Designing a minibinder against a Cytophagales response regulator receiver protein

This site on a response regulator receiver protein from Cytophagales mixes two kinds of chemistry. Its helices expose leucines and valines beside lysines, with a loop phenylalanine and a strand aspartate nearby. A binder must cover the nonpolar surface while leaving the charged groups access to water or a polar partner.

Target sequence: MDSNESLSIFIVDDDLFCQNLYEQFIRNLGYTNITLFSDGQECLNRLTDQPDVILLDYRMEPLDGLDVLRKIKRFNPDIYLVVISGQDDLQVAVDALKYGAFDYIIKGQNDFEKIESVLKKIQNVMALLQQRPRGRWQKLLTMLGAI

Starting binder, 94 residues: SEERNRVFLKIFEAIKEIDDPKEQLLLRAVLRVFLNDGDESIDPKTYEKLFNYFKENIKDLTKDDVFDIFEENDVKIGDDNRAELLSIAEIVLN

Predicted starting complex, target first:
Amino acid sequence: MDSNESLSIFIVDDDLFCQNLYEQFIRNLGYTNITLFSDGQECLNRLTDQPDVILLDYRMEPLDGLDVLRKIKRFNPDIYLVVISGQDDLQVAVDALKYGAFDYIIKGQNDFEKIESVLKKIQNVMALLQQRPRGRWQKLLTMLGAI
Amino acid sequence: SEERNRVFLKIFEAIKEIDDPKEQLLLRAVLRVFLNDGDESIDPKTYEKLFNYFKENIKDLTKDDVFDIFEENDVKIGDDNRAELLSIAEIVLN
């Protein structure tokens, strides 16, 4: 319960209907620390708030979602980034994963179930990494160029 | 190529079905090597074969085995992905 409530989630989608549906679903799962953005640049401006997870709509203007994704991962590679797209495009999915997305989800294809599943997977990975001194792992990964 | 991309997404879907976070973390790092460092001339089926080998043998592999397997199959590992894979292998493998 406490880790669900403390997990900081950004939702970035210029479609306010989708944005609010995802927020309500995620709140119903027990997550309470949710911040909404309709603009990729506004999300980038708030990365200093140190979100744990970003649900990022691929199709945004003027910055496309891959440009936003790359900037997020350059700022903090520890942010878990989930790309959500209205497009069922093979190359977009591969590019998202190539640039460091944790998952790629297509809107309307069991997207709510997939969001629930990916949040659980992220928490399991975070719990695994918390079994080791966090500063030690961050220093090692940084020195070796992994992140 | 479209065939190459289909193989990578097939691998990714298989990774998502894995419940053990240690195994999933390592196999995600393996996929990142395929995606970023893999030579386009390598037969896409080689990646699927390598992935299945890692998945089936993950509990018996050592850290050195992982790197030897890539070398034996002529899959290069870029500097960034090597560091990540090493760190993850130290968590997951003996």

All structures and outcomes here are computed predictions, and none is a laboratory measurement.

The starting design is the first running best, and each variant is built on and compared with the running best of the moment. At the outset, binder helix 1 lies against target Leu90, Val94, Leu97 and Asp103. Helix 2 reaches target Lys98, Phe102, Asn124 and Leu128, and helix 5 also meets that leucine. Mutations always refer to the binder.

What does L35A do in helix 2? It is predicted to be severely damaging. Binder Leu35 rests against target Leu97 and Lys98, whereas alanine only grazes the lysine. New contacts form elsewhere, but apparently cannot replace the lost nonpolar cover.

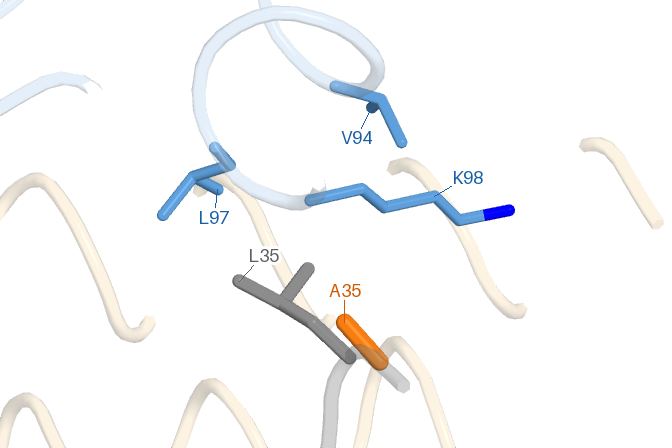
L35A, with the old side chain in gray, the new one in orange, and target Val94, Leu97 and Lys98 in blue. The close-ups each come from a single predicted structure, whose polar contacts are dashed; some don't hold up in repeat predictions, and the text doesn't count them.

How do R28L, D79E, L86I and E90P fare together? The variant is predicted to bind worse. Binder Arg28, in helix 2, lies against target Phe102 and hydrogen bonds to its backbone, a bond leucine's side chain cannot make. In helix 5, Pro90 gains a backbone hydrogen bond with target Arg132, while positions 79 and 86 make no lasting contact. Losing arginine is a plausible cause, though it is not isolated.

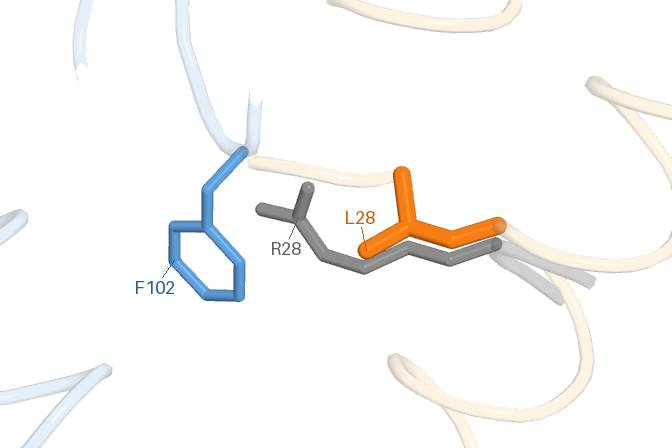
R28L beside target Phe102.

What follows from L25F, R28N, E84R and E90D? This set is computed to be strongly unfavorable. Binder Phe25, in helix 2, presses against target Val125 and Leu128, which leucine only brushes, but Asn28 loses hold of target Phe102 and the binder shifts. Neither helix 5 replacement engages the target. Added bulk at 25 and lost reach at 28 may both contribute.

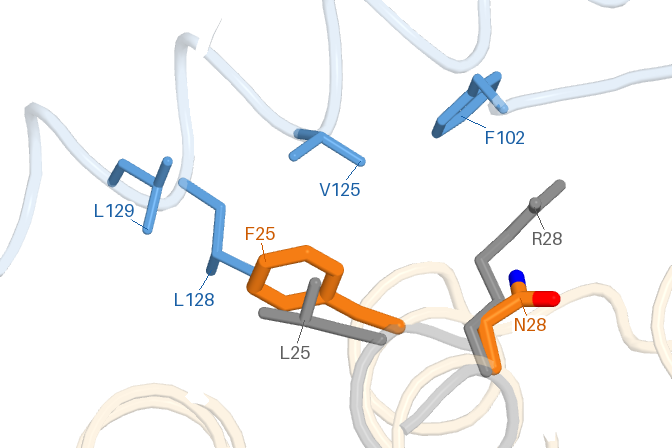
L25F and R28N with target Phe102, Val125, Leu128 and Leu129.

What about R28Y alone? Predicted binding is much worse. Tyrosine still lies against target Phe102, but the hydrogen bond to its backbone disappears. This suggests that covering the phenylalanine is insufficient, and that arginine's long, flexible hydrogen bond donor matters.

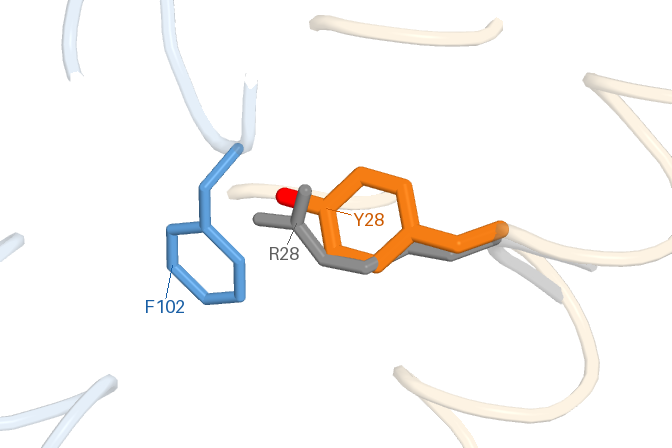
R28Y next to target Phe102.

How does shortening a helix 2 amide through Q24N turn out? It is computed to be favorable, and the variant becomes the running best. Binder Gln24 skims target Phe102 and Lys121, while Asn24 has no persistent partner. The shorter chain may relieve crowding, but the contacts do not explain the gain.

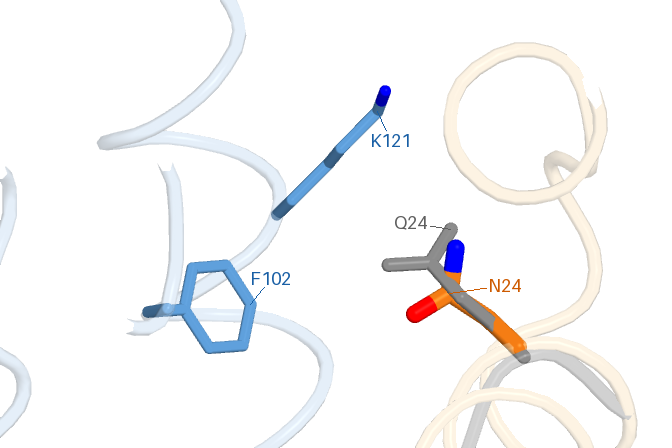
Q24N with target Phe102 and Lys121.

What happens when L35I accompanies N36D? The pair is predicted to be tolerated, with no clear gain, so it is not kept. Binder Ile35 retains target Leu97, but both mutated positions give up their packing against target Lys98. Binder Arg32 gains a hydrogen bond to the target's Leu97 backbone, while binder Asn5 loses one to target Gln91. Gains and losses may roughly cancel.

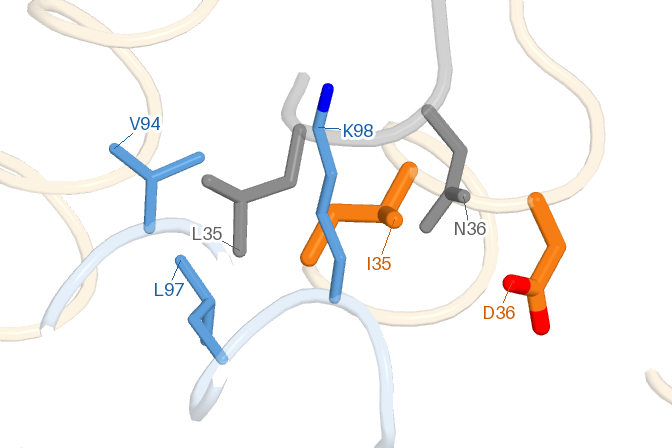
L35I and N36D near target Val94, Leu97 and Lys98.

What is the effect of I91M in helix 5? The mutation is computed to be unfavorable. Binder Ile91 sits against target Leu128, whereas methionine meets target Leu129 and Arg132 instead. The compact, branched side chain probably fits this spot better than a long, flexible one.

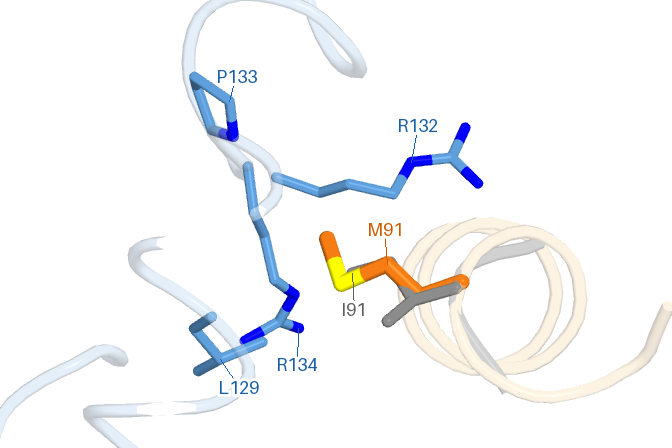
I91M, with the old binder overlaid on the new pose, near target Leu129, Arg132, Pro133 and Arg134.

Where do N5A, R6I, F12M and R28W lead? Together they are predicted to be highly damaging. In the running best, Asn5, Arg6 and Phe12 of helix 1 contact target Leu90, Gln91, Val94, Leu97 and Asp103, and Arg28 holds target Phe102. The variant cannot be placed on the target with confidence, so its contacts are unknown and no single mutation can be blamed.

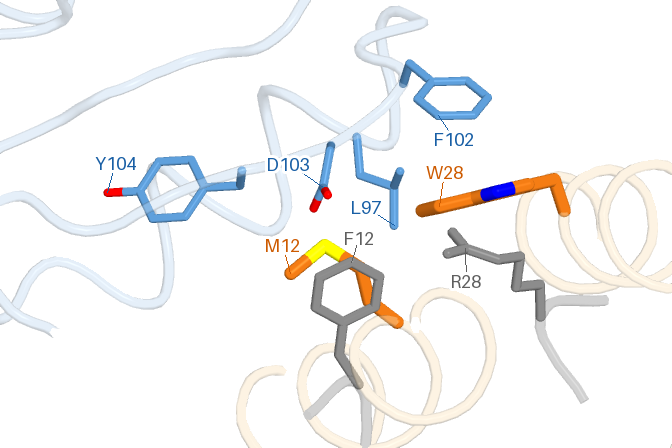
F12M and R28W with target Leu97, Phe102, Asp103 and Tyr104.

What if L35E puts a negative charge beside target Lys98? The variant is predicted to bind far worse. Glutamate forms a salt bridge with that lysine but, like alanine, abandons target Leu97. An exposed ion pair seems a poor exchange for covering the leucine.

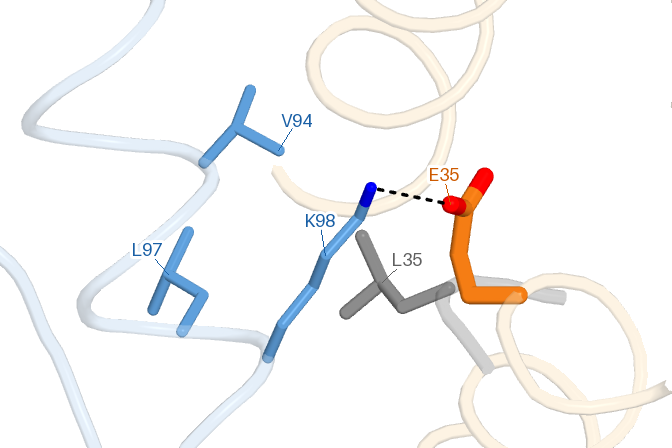
L35E facing target Val94, Leu97 and Lys98.

How does helix 1 respond to K16R and E17K? The pair is predicted to be advantageous, and both are carried forward. Binder Arg16 preserves the salt bridge to target Asp103 and the backbone hydrogen bond with target Lys121. It adds a hydrogen bond to the target's Tyr104 backbone, despite approaching the like charge of target Lys114. Binder Lys17 only grazes target Lys121, and binder Asn36 gains a bond to the target's Lys98 backbone. Arginine's extra donors may explain the gain, but the mutations are not separated.

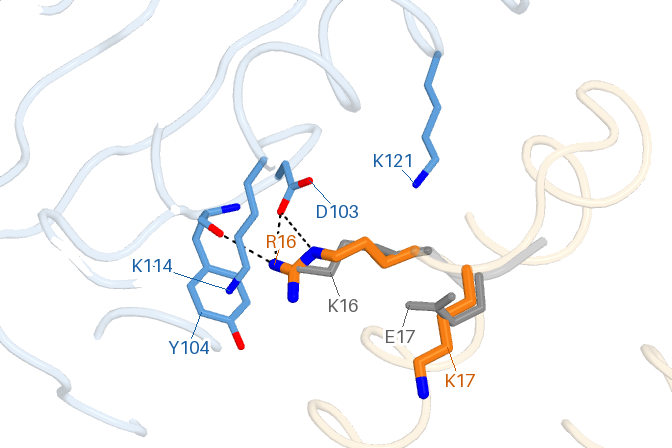
K16R and E17K with target Asp103, Tyr104, Lys114 and Lys121.

What comes of E2I, N36Q, I69K and E84Y? This variant is predicted to bind better, so all four enter the running best. Binder Gln36 makes the same contacts with target Lys98 as asparagine, and Ile2 touches target Leu90 less than glutamate does. Binder positions 69 and 84 have no steady partner on the target. The contacts leave this improvement unexplained.

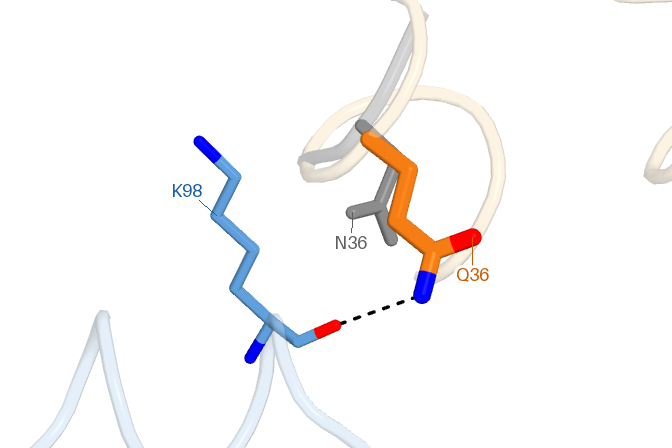
N36Q beside target Lys98.

And L35M with K49D, Y53K and Y84R? The combination is computed to be unfavorable. Binder Met35 keeps target Leu97 and Lys98 and adds Val94, while the other three positions stay out of the interface. Methionine's flexibility could carry a cost, or the changes in helices 3 and 5 could unsettle the binder itself.

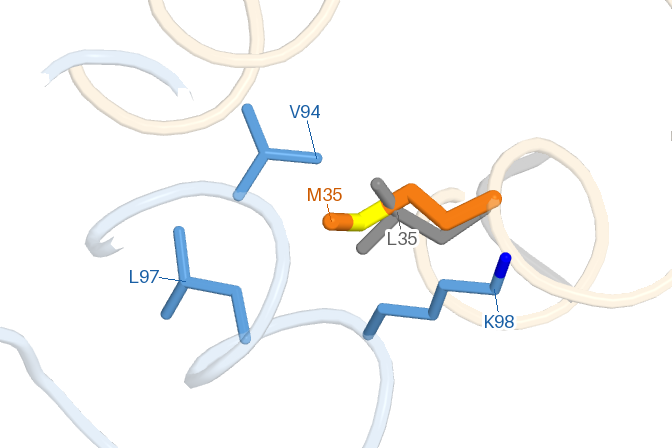
L35M among target Val94, Leu97 and Lys98.

What does F12I change in helix 1? Predicted binding gets worse. The ring of binder Phe12 spans target Leu97 and Asp103, but isoleucine reaches only the leucine. The ring's breadth appears to matter beyond its nonpolar character.

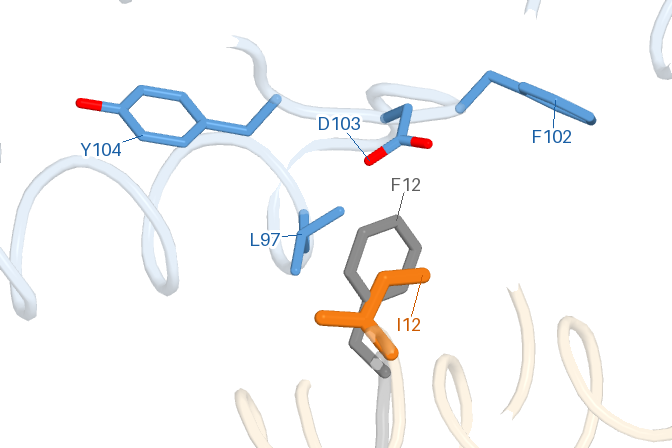
F12I near target Leu97, Phe102, Asp103 and Tyr104.

How do P21D and L25S affect the start of helix 2? They are predicted to be very damaging. Binder Pro21 normally rests on target Asn124, with Leu25 near target Val125, Leu128 and Leu129. In the variant the binder shifts: both new residues make polar contacts with target Lys121, and Asp21 also bonds to target Ser117. Binder Leu9 loses target Ala93, and binder Arg16 loses its bond with target Lys121. The new polar contacts seem to come at the expense of the original fit.

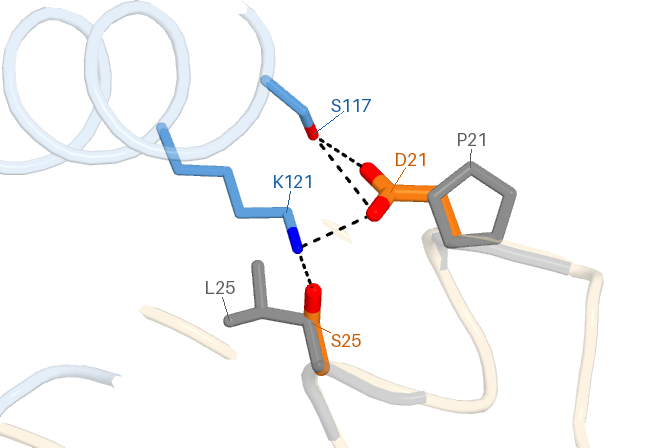
P21D and L25S, with the old binder overlaid on the new pose, near target Ser117 and Lys121.

What results from R16N, I18T, L25T and L35F? The computed effect is strongly unfavorable. Binder Asn16 loses the salt bridge to target Asp103 and the bond to target Tyr104, and Thr18, in a loop, loses a faint contact with target Lys121. Binder Thr25 meets target Leu128, and Phe35 retains target Leu97 and Lys98. Losing arginine is a likely contributor, though bulk at 35 and a lost bond between binder Asn5 and target Gln91 may also count.

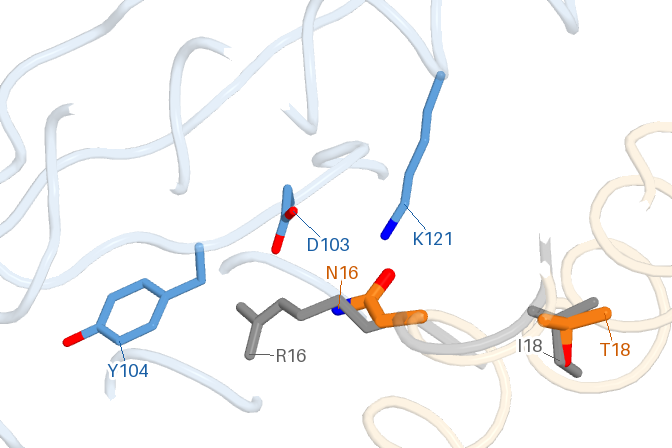
R16N and I18T with target Asp103, Tyr104 and Lys121.

How does L25F behave alongside Q36N? The variant is predicted to bind much worse. Binder Phe25 leans on target Val125 and Leu129, while Asn36 keeps its hydrogen bond to target Lys98 but loses the packing. Since Asn36 occurs in earlier running bests, an oversized ring at 25 is the likelier cause, although it is never tested alone.

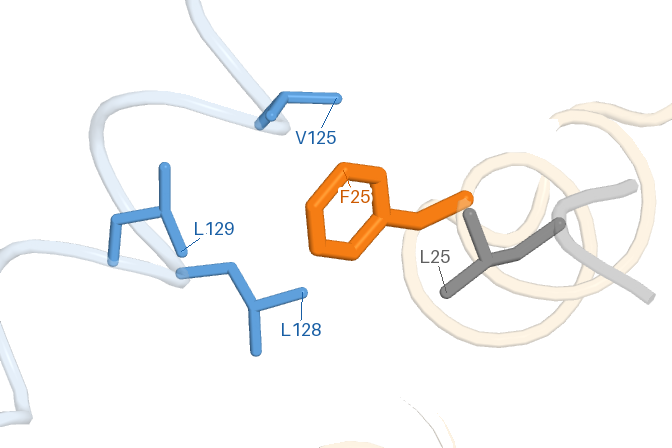
L25F facing target Val125, Leu128 and Leu129.

What does L25I do? It is predicted to be tolerated, making essentially no difference, and Leu25 stays. Isoleucine settles against target Val125, where leucine lightly touches target Val125, Leu128 and Leu129. Either medium aliphatic side chain appears to suit this patch.

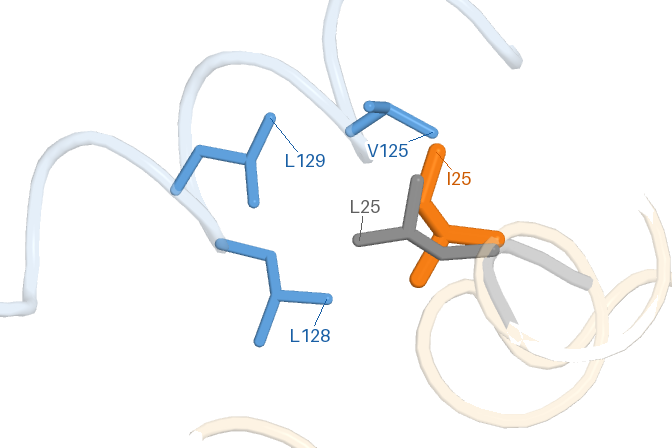
L25I beside target Val125, Leu128 and Leu129.

The overall best design carries E2I, K16R, E17K, Q24N, N36Q, I69K and E84Y. It is predicted to bind far better than the start, with a confidently modelled interface.

Final sequence: SIERNRVFLKIFEAIRKIDDPKENLLLRAVLRVFLQDGDESIDPKTYEKLFNYFKENIKDLTKDDVFDKFEENDVKIGDDNRAYLLSIAEIVLN

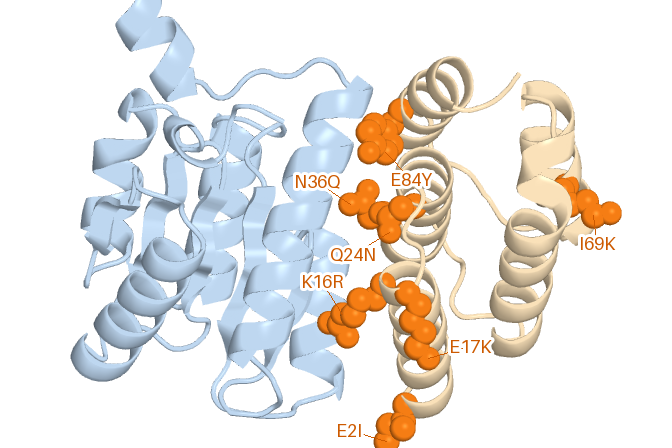
The final complex, with the target in pale blue, the binder in pale orange and side chains that differ from the start as orange spheres.

Against this target, the predictions favor nonpolar cover combined with long hydrogen bond donors that reach the target's backbone. Single mutations give the clearest support to Arg28 at target Phe102, a broad Phe12 across target Leu97 and Asp103, Leu35 over target Leu97, and a compact Ile91 at target Leu128. Arg16 at target Asp103 and Tyr104, and Gln36 at target Lys98, are favored only as members of groups. Binder Asn5, Arg6 and Leu9 cover the region around target Leu90 and Val94, and Pro21 and Lys22 meet target Asn124 and Leu128, though none is tested alone.

The predictions also favor asparagine over glutamine at binder position 24, and leucine or isoleucine at 25. They argue against replacing Arg28, putting a tiny or acidic residue at 35 and, less certainly, making 25 aromatic or polar. A new salt bridge or hydrogen bond is not expected to help reliably when it displaces the existing fit.